# Mutations in a nanobody against a bacterial PIN domain protein

Target, a bacterial PIN domain protein: MILIDSCGWLEFLADGPLAEDFAPYFKKPEEILTPAIVIYEVTKKIWQEQGKEKALLIAAQMQQTKIVPLDINLALGAAEVAIRYGLPMADAIIYATGSAFGCRVVTSDQHFKDLPGVIYFAK

Starting nanobody (both chains numbered sequentially): QVQLQESGGGLVQAGGSLRLSCAVSGSIFFFPYMGWYRQAPGKQREFVASIKFLGSTDYRDSVKGRFTISRDNAKNTVYLQMNSLKPEDTAVYYCNARLSRRSSPGSENAYWGQGTQVTVSS

Folding the sequences together gives this model.
Amino acid sequence: MILIDSCGWLEFLADGPLAEDFAPYFKKPEEILTPAIVIYEVTKKIWQEQGKEKALLIAAQMQQTKIVPLDINLALGAAEVAIRYGLPMADAIIYATGSAFGCRVVTSDQHFKDLPGVIYFAK
Amino acid sequence: QVQLQESGGGLVQAGGSLRLSCAVSGSIFFFPYMGWYRQAPGKQREFVASIKFLGSTDYRDSVKGRFTISRDNAKNTVYLQMNSLKPEDTAVYYCNARLSRRSSPGSENAYWGQGTQVTVSS
């Protein structure tokens, strides 16, 4: 199981400069773990740029992955990693979720660059 | 298993129209990049048209203005509307889906249908 960060989803969907780097991780949706906050971030961005219809279609497609809601245990873990690593709230929730499920986090976000369990692609 | 199924080919007189469809089934994703290629007997497969999930399109110069690619993301289906058909458009038309536009046609990130024959008589 792997966790693809919001930036990875957006690169793949928009066919951005890193799309080919992220593409292999999208071959088996059943092996993707997705925190609910990643759905929020991707849906919001697509809604702003492309409209509600495309955003909801993408959100429906993301639900073919293993969805993990934020619960109390994950919230407490996120608070710990936020303090430990100086992460913004969303990044801390994503990282803590990945850690709790033994997933590697696949991302291009510099906040994750040197953290254990991260597959990082530089922009 | 991802499978691409073309339909809508056939025999048509020059100046006529056809609409090709390609339905994607199996496991699971929408593809950021879908398109059509064609191959006439004894020739190499050539690009015809492509469309991204977010809507931008590209066309081979010789079909521009005559062919229109579109997609229905809810049905996971891509279409090629072919108007003003010419005998030189005669070929097997192949649907293609890719996880990235930079994936080579033979790569593990690219998927192909079995093809549908289009024949344009003069």
């Amino acid at each position: 199981m792997i966790l693809i960060d919001s930036c990875g989803w957006l690169e793949f969907l928009a066919d951005g400069p890193l799309a080919e780097d992220f593409a292999p991780y999208f071959k088996k949706p059943e092996e993707i773990l997705t925190p609910a906050i990643v759905i929020y971030e991707v849906t919001k961005k697509i809604w702003q740029e492309q409209g509600k219809e495309k955003a909801l279609l993408i959100a429906a497609q993301m639900q073919q992955t293993k969805i993990v809601p934020l619960d109390i245990n994950l919230a407490l873990g996120a608070a710990e990693v936020a303090i430990r690593y100086g992460l913004p709230m969303a990044d801390a929730i994503i990282y803590a979720t990945g850690s709790a499920f033994g997933c590697r986090v696949v991302t291009s976000d510099q906040h994750f660059k040197d953290l254990p369990g991260v597959i990082y692609f530089a922009k | 298993q991802v499978q691409l199924q073309e339909s809508g080919g056939g025999l048509v007189q020059a100046g006529g129209s056809l609409r090709l469809s390609c339905a994607v089934s199996g496991s699971i994703f929408f593809f950021p990049y879908m398109g059509w290629y064609r191959q006439a007997p004894g020739k190499q497969r050539e690009f015809v048209a492509s469309i991204k999930f977010l809507g931008s399109t590209d066309y081979r110069d010789s079909v521009k203005g005559r062919f229109t690619i579109s997609r229905d993301n809810a049905k996971n289906t891509v279409y090629l509307q072919m108007n003003s058909l010419k005998p030189e458009d005669t070929a097997v038309y192949y649907c293609n889906a890719r996880l990235s536009r930079r994936s080579s046609p033979g790569s593990e990130n690219a998927y192909w249908g079995q093809g549908t024959q289009v024949t344009v008589s003069s």

All structures, and every verdict on whether binding rose, fell or held, were computed rather than measured.

## 1. Phe30→Met/Leu54→Glu/Glu108→Tyr

In the nanobody, CDR1 Phe30 touched target Gln61, and CDR3 Glu108 formed a salt bridge with target Lys27. CDR2 Leu54 met target Ala14 and Gln50, its backbone hydrogen-bonding to target Lys54. The mutant ranked worse than the starting design, which remained the incumbent. No reliable pose emerged, but a charge beside nonpolar Ala14 may have been costly.

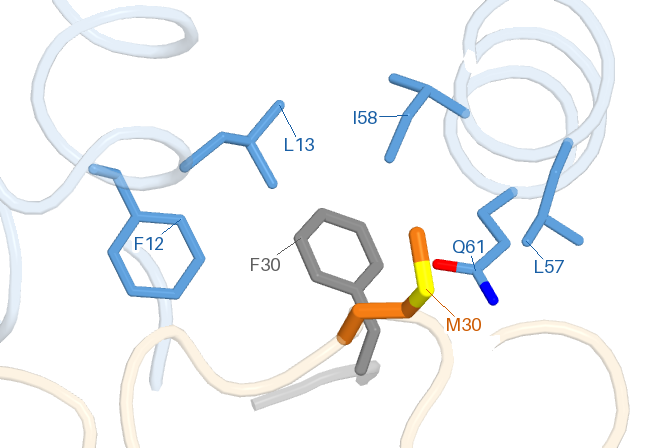
Phe30→Met near target Phe12, Leu13 and Gln61, with the old side chain gray, the new one orange and target residues blue. In every panel, a dashed line is a polar contact in that particular model; the text goes by what most predictions agree on, which may be fewer bonds.

## 2. Gly55→Asn/Leu99→Glu/Ser100→Thr

CDR2 Gly55 grazed target Lys54. In CDR3, Leu99 lay against target Phe12 and Lys27, and Ser100 against target Glu20. The combination was computed to be unfavorable. Its placement was uncertain, though a carboxylate would plausibly suit the Phe12 ring poorly.

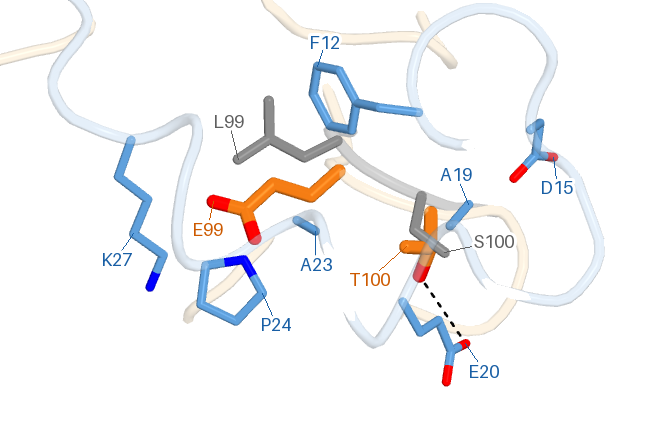
Leu99→Glu/Ser100→Thr near target Phe12, Glu20 and Lys27.

## 3. Phe30→Leu/Arg101→Ile

Phe30 rested on target Gln61, while CDR3 Arg101 paired with target Asp15. Predicted binding was about unchanged, and the incumbent stayed. Leu30 added target Phe12, and Ile101 held Asp15 through packing and a backbone hydrogen bond. These gains may have offset the missing salt bridge.

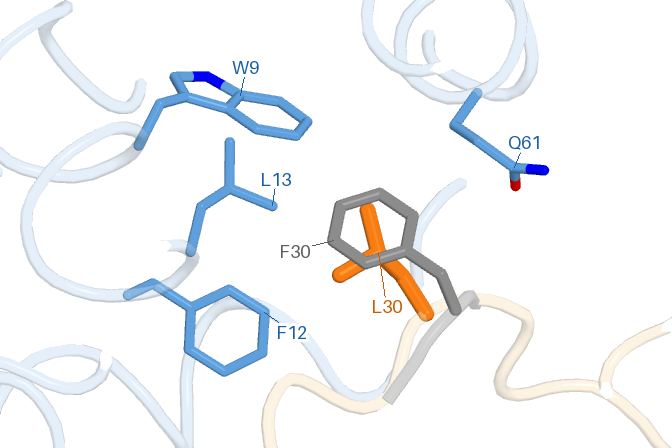
Phe30→Leu with target Trp9, Phe12, Leu13 and Gln61.

## 4. Ser27→Trp/Leu99→Phe

CDR1 Ser27 had no persistent partner, and Leu99 contacted target Phe12 and Lys27. The mutant ranked level with the incumbent and was not kept. Trp27 reached target Pro29, and Phe99 added target Ala23. Both rings were accommodated, but the contacts do not explain why they brought no gain.

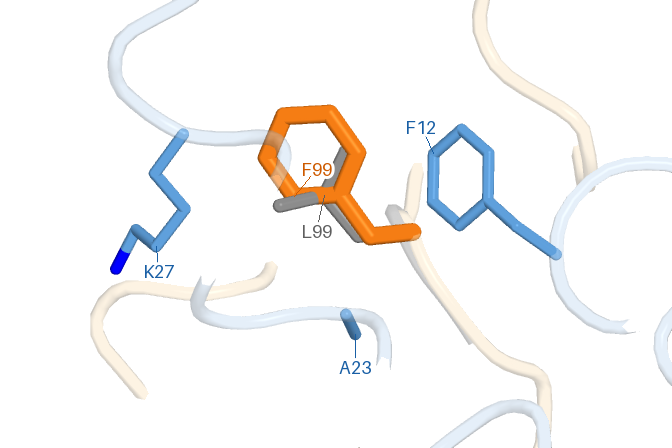
Leu99→Phe with target Phe12, Ala23 and Lys27.

## 5. Leu54→Tyr/Leu99→Ala/Ser100→Arg

Leu54 adjoined target Ala14 and Gln50, Leu99 covered target Phe12 and Lys27, and Ser100 met target Glu20. Together the mutations were predicted to weaken binding. No dependable complex was obtained. Tyrosine may have crowded its site, or alanine may have left Phe12 uncovered.

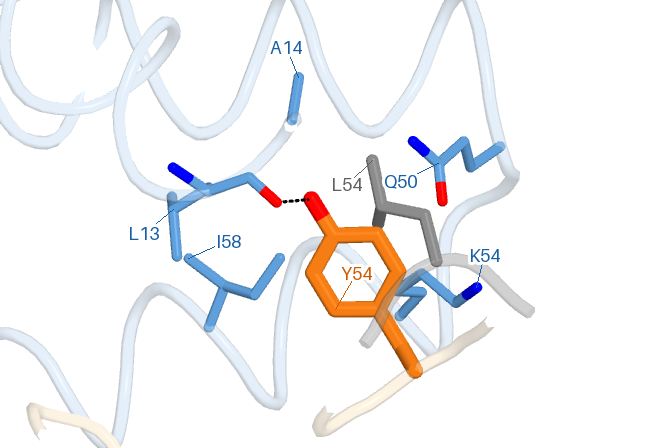
Leu54→Tyr near target Ala14, Gln50 and Lys54.

## 6. Ile28→Met/Glu108→Ile

CDR1 Ile28 brushed target Pro29, Gln61 and Gln64, and Glu108 was paired with target Lys27. By the score the pair was neutral, leaving the incumbent in place. Met28 settled against Lys27, which Ile108 only skimmed. The salt bridge therefore seemed dispensable here, perhaps because methionine compensated.

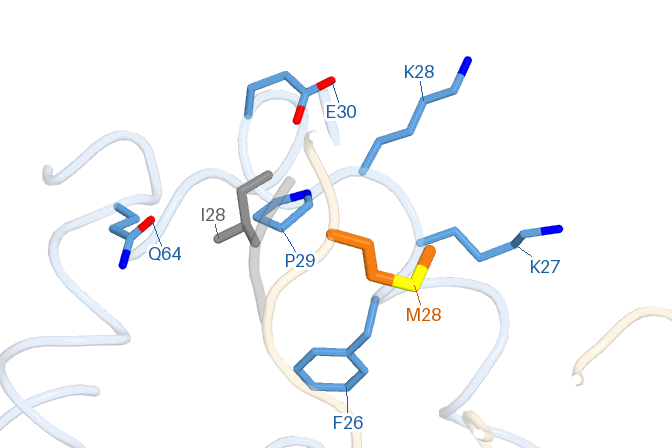
Ile28→Met near target Lys27, Pro29 and Gln64.

## 7. Phe30→Ile/Leu54→Val

Phe30 contacted target Gln61, and Leu54 target Ala14, Gln50 and Lys54. This mutant ranked about the same and was set aside. The smaller side chains kept the packing, and the backbone hydrogen bond to target Lys54 passed to the nanobody's Phe53. Nanobody Lys52 lost its salt bridge to target Asp15. Compact aliphatic residues apparently sufficed at both sites.

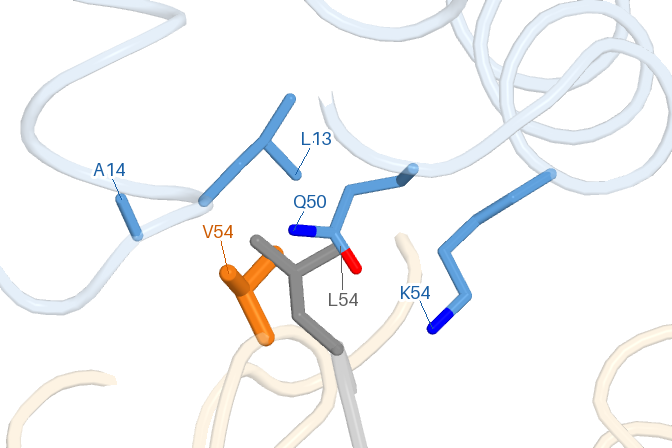
Leu54→Val with target Leu13, Ala14, Gln50 and Lys54.

## 8. Leu54→Ile/Ser100→Arg

Leu54 sat by target Ala14 and Gln50, and Ser100 by target Glu20. The computed effect was negligible, so neither mutation was retained. Ile54 kept Gln50 and shifted toward target Leu13, Ile46 and Ile58, giving up Ala14 and its backbone hydrogen bond. Arg100 formed a salt bridge with Glu20. Gains and losses may have canceled.

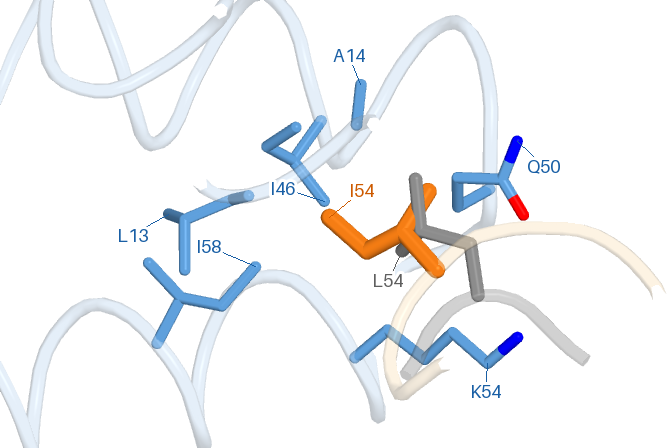
Leu54→Ile with target Leu13, Ile46, Gln50 and Ile58.

## 9. Gly55→Ile

Gly55 made only glancing contact with target Lys54. Replacing it proved inferior by the score, and no convincing pose was found. The CDR2 turn may need glycine's backbone freedom or lack room for a side chain, which would also fit the Asn55 in mutant 2.

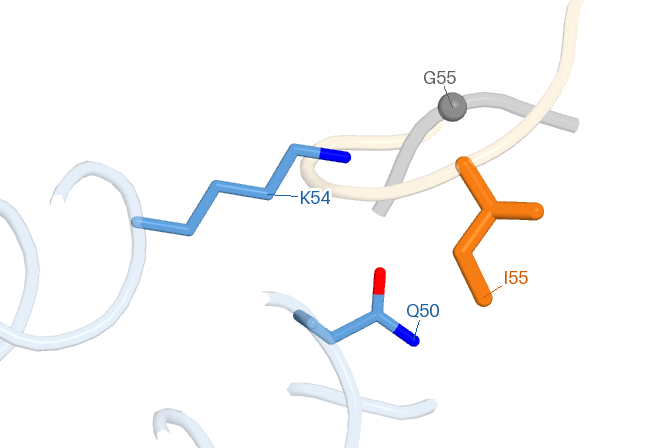
Gly55→Ile near target Gln50 and Lys54.

## 10. Phe53→Trp/Leu54→Val

CDR2 Phe53 leaned on target Ile58, while Leu54 touched target Ala14, Gln50 and Lys54. The pair was predicted to strengthen binding and became the incumbent. Trp53 spanned target Leu13, Ile46, Lys54 and Ile58, and Val54 preserved leucine's contacts. At target Asp15, nanobody Arg101 gained a backbone hydrogen bond as Lys52 lost its salt bridge. Because Val54 had appeared in neutral mutant 7, the larger indole filling a hydrophobic patch was the likelier cause.

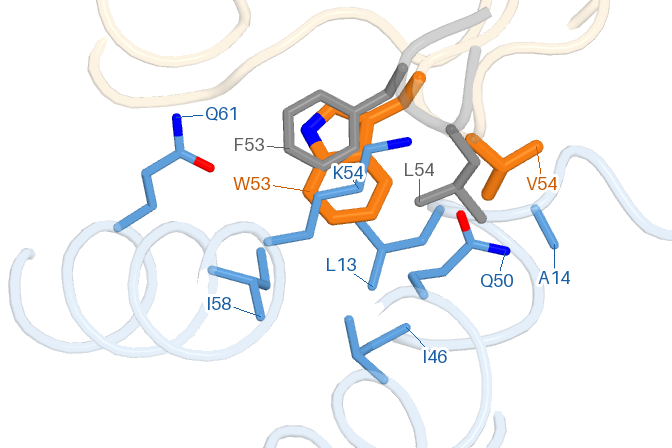
Phe53→Trp/Leu54→Val with target Leu13, Ala14, Ile46, Lys54 and Ile58.

## 11. Pro32→Met/Arg102→His

CDR1 Pro32 lay on target Phe12, and CDR3 Arg102 on target Glu20. The mutant ranked far worse and could not be placed reliably. Proline may have held CDR1 in shape, or histidine may have lacked the reach and charge to suit Glu20. The two effects were not separated.

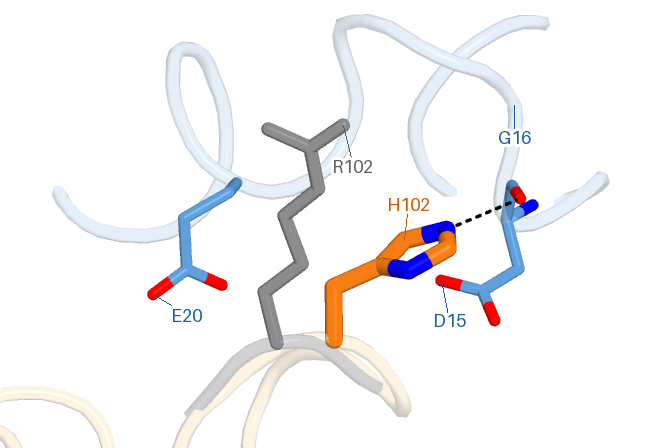
Arg102→His near target Asp15, Gly16 and Glu20.

## 12. Ile28→Thr

In the incumbent, Ile28 pressed against target Pro29 and Gln64. The mutation was computed to be favorable and was carried forward. Thr28 hydrogen-bonded to Gln64, and its backbone to target Gln61 and Gln64. A small hydroxyl side chain probably suited these amides better than isoleucine, or methionine in mutant 6. Elsewhere, nanobody Tyr33 and Lys52 gained polar bonds to target Asp15, while CDR3 lost contact with target Glu20.

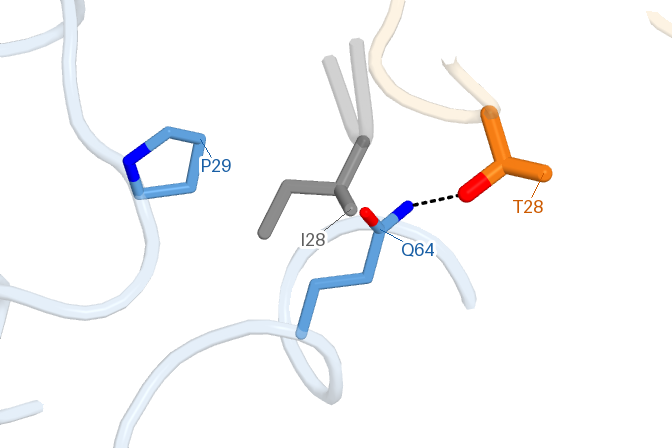
Ile28→Thr with target Pro29 and Gln64.

## 13. Trp53→Phe

Trp53 covered target Leu13, Ile46, Lys54 and Ile58. Restoring phenylalanine was predicted to weaken binding greatly, so tryptophan stayed. Phe53 kept Lys54 and Ile58 but no longer reached Leu13 or Ile46. CDR3 regained target Glu20, while Arg101 lost hydrogen bonds to the backbone of target Asp15 and Gly16. This lone mutation confirmed the modelled importance of Trp53, most likely through its wider hydrophobic coverage.

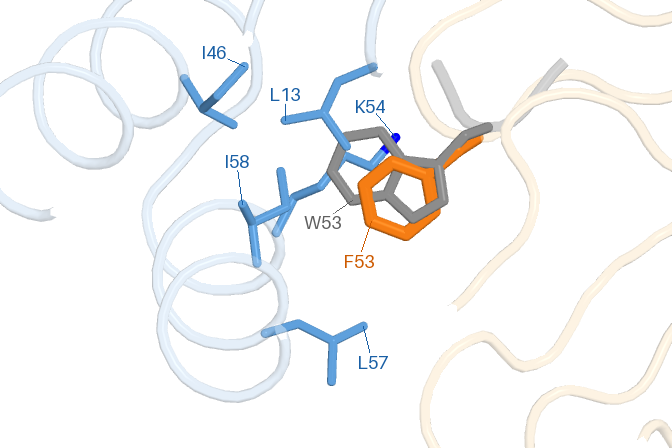
Trp53→Phe near target Leu13, Ile46, Lys54 and Ile58.

## 14. Phe30→Ile/Tyr33→Asn/Leu99→Arg

Phe30 now contacted target Phe12, Leu13, Ile58 and Gln61. CDR1 Tyr33 packed against and hydrogen-bonded to target Asp15, and Leu99 still met target Phe12 and Lys27. Superior by the score, this mutant became the incumbent. Ile30 kept all but Ile58, Asn33 preserved the hydrogen bond, and Arg99 retained leucine's partners, presumably through its aliphatic stem. Nanobody Pro32 gained target Leu13 and Ser100 gained target Ala19 and Glu20, although Lys52 lost its salt bridge. Smaller CDR1 residues may have allowed closer seating, but no mutation could be credited alone.

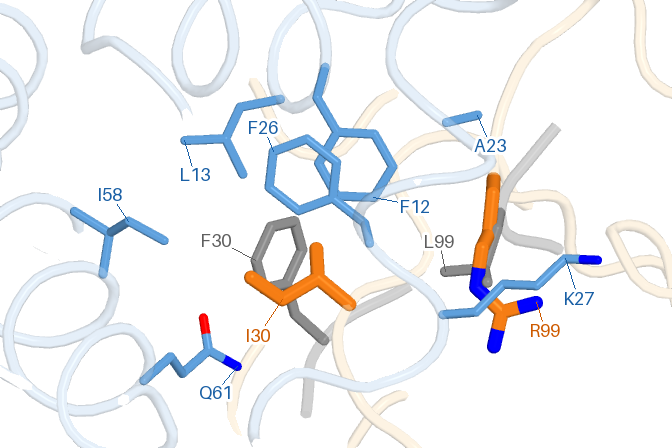
Phe30→Ile/Leu99→Arg with target Phe12, Leu13, Lys27 and Gln61.

## 15. Phe29→Ile/Asn33→Ser/Ser100→Arg

CDR1 Phe29 nestled among target Trp9, Pro29, Gln61 and Gln64. Asn33 bonded to target Asp15, and Ser100 touched target Ala19 and Glu20. The mutant ranked far below the incumbent, with no trustworthy pose. Since Arg100 had been tolerated in mutant 8, albeit in an earlier background, losing the Phe29 ring or shortening residue 33 seemed the likelier cause.

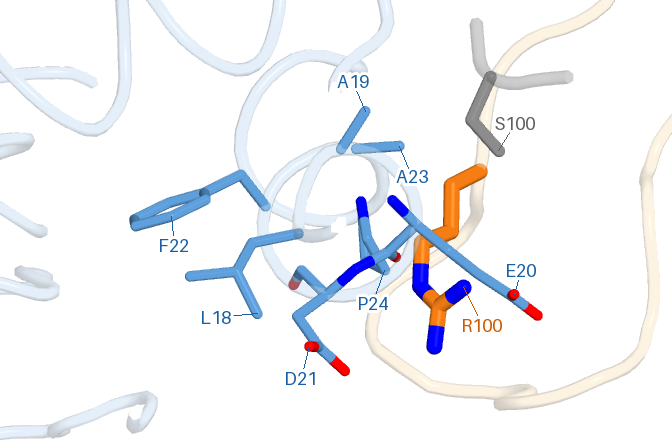
Ser100→Arg, overlaid on the incumbent's pose, near target Ala19, Glu20 and Ala23.

## Final design

The best design was mutant 14, carrying Ile28→Thr/Phe30→Ile/Tyr33→Asn/Phe53→Trp/Leu54→Val/Leu99→Arg. It ranked far better than the start, and its interface was predicted with moderate confidence.

Final sequence: QVQLQESGGGLVQAGGSLRLSCAVSGSTFIFPNMGWYRQAPGKQREFVASIKWVGSTDYRDSVKGRFTISRDNAKNTVYLQMNSLKPEDTAVYYCNARRSRRSSPGSENAYWGQGTQVTVSS

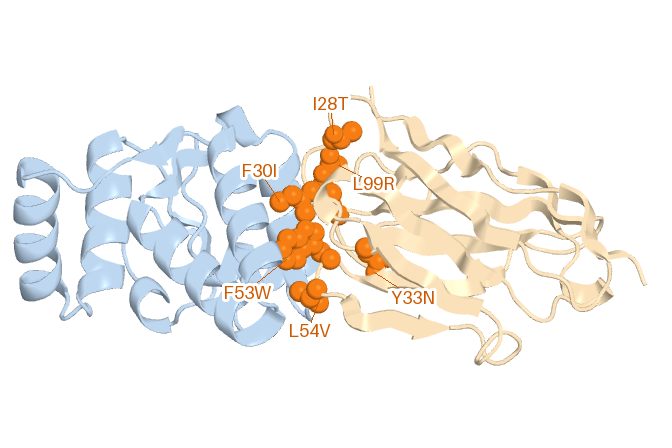
The final complex, with the target pale blue, the nanobody pale orange and side chains that differ from the start as orange spheres.

## What the predictions favored

The clearest preference was for tryptophan at nanobody position 53, covering the helical patch of target Leu13, Ile46, Lys54 and Ile58. Beside it, valine, leucine or isoleucine suited position 54, with glycine at 55. In CDR1, Phe29, Ile30 and Pro32 covered target Trp9, Phe12, Leu13 and Pro29. Threonine was favored at 28, although its hydrogen bonds were not among the final model's contacts.

Around this core, the target's Asp15 loop took polar partners, nanobody Asn33 and Arg101, while Ser100 and Arg102 met target Glu20. Position 99 accepted leucine, phenylalanine or arginine against target Phe12 and Lys27. Individual salt bridges could be gained or lost with little predicted effect.

The predictions argued most directly against shrinking Trp53 or putting a bulky residue at 55. Replacing Phe29, Pro32 or Arg102, or introducing Glu54, Tyr54, Glu99, Ala99 or Ser33, also warranted caution, though each was seen only within an unfavorable combination.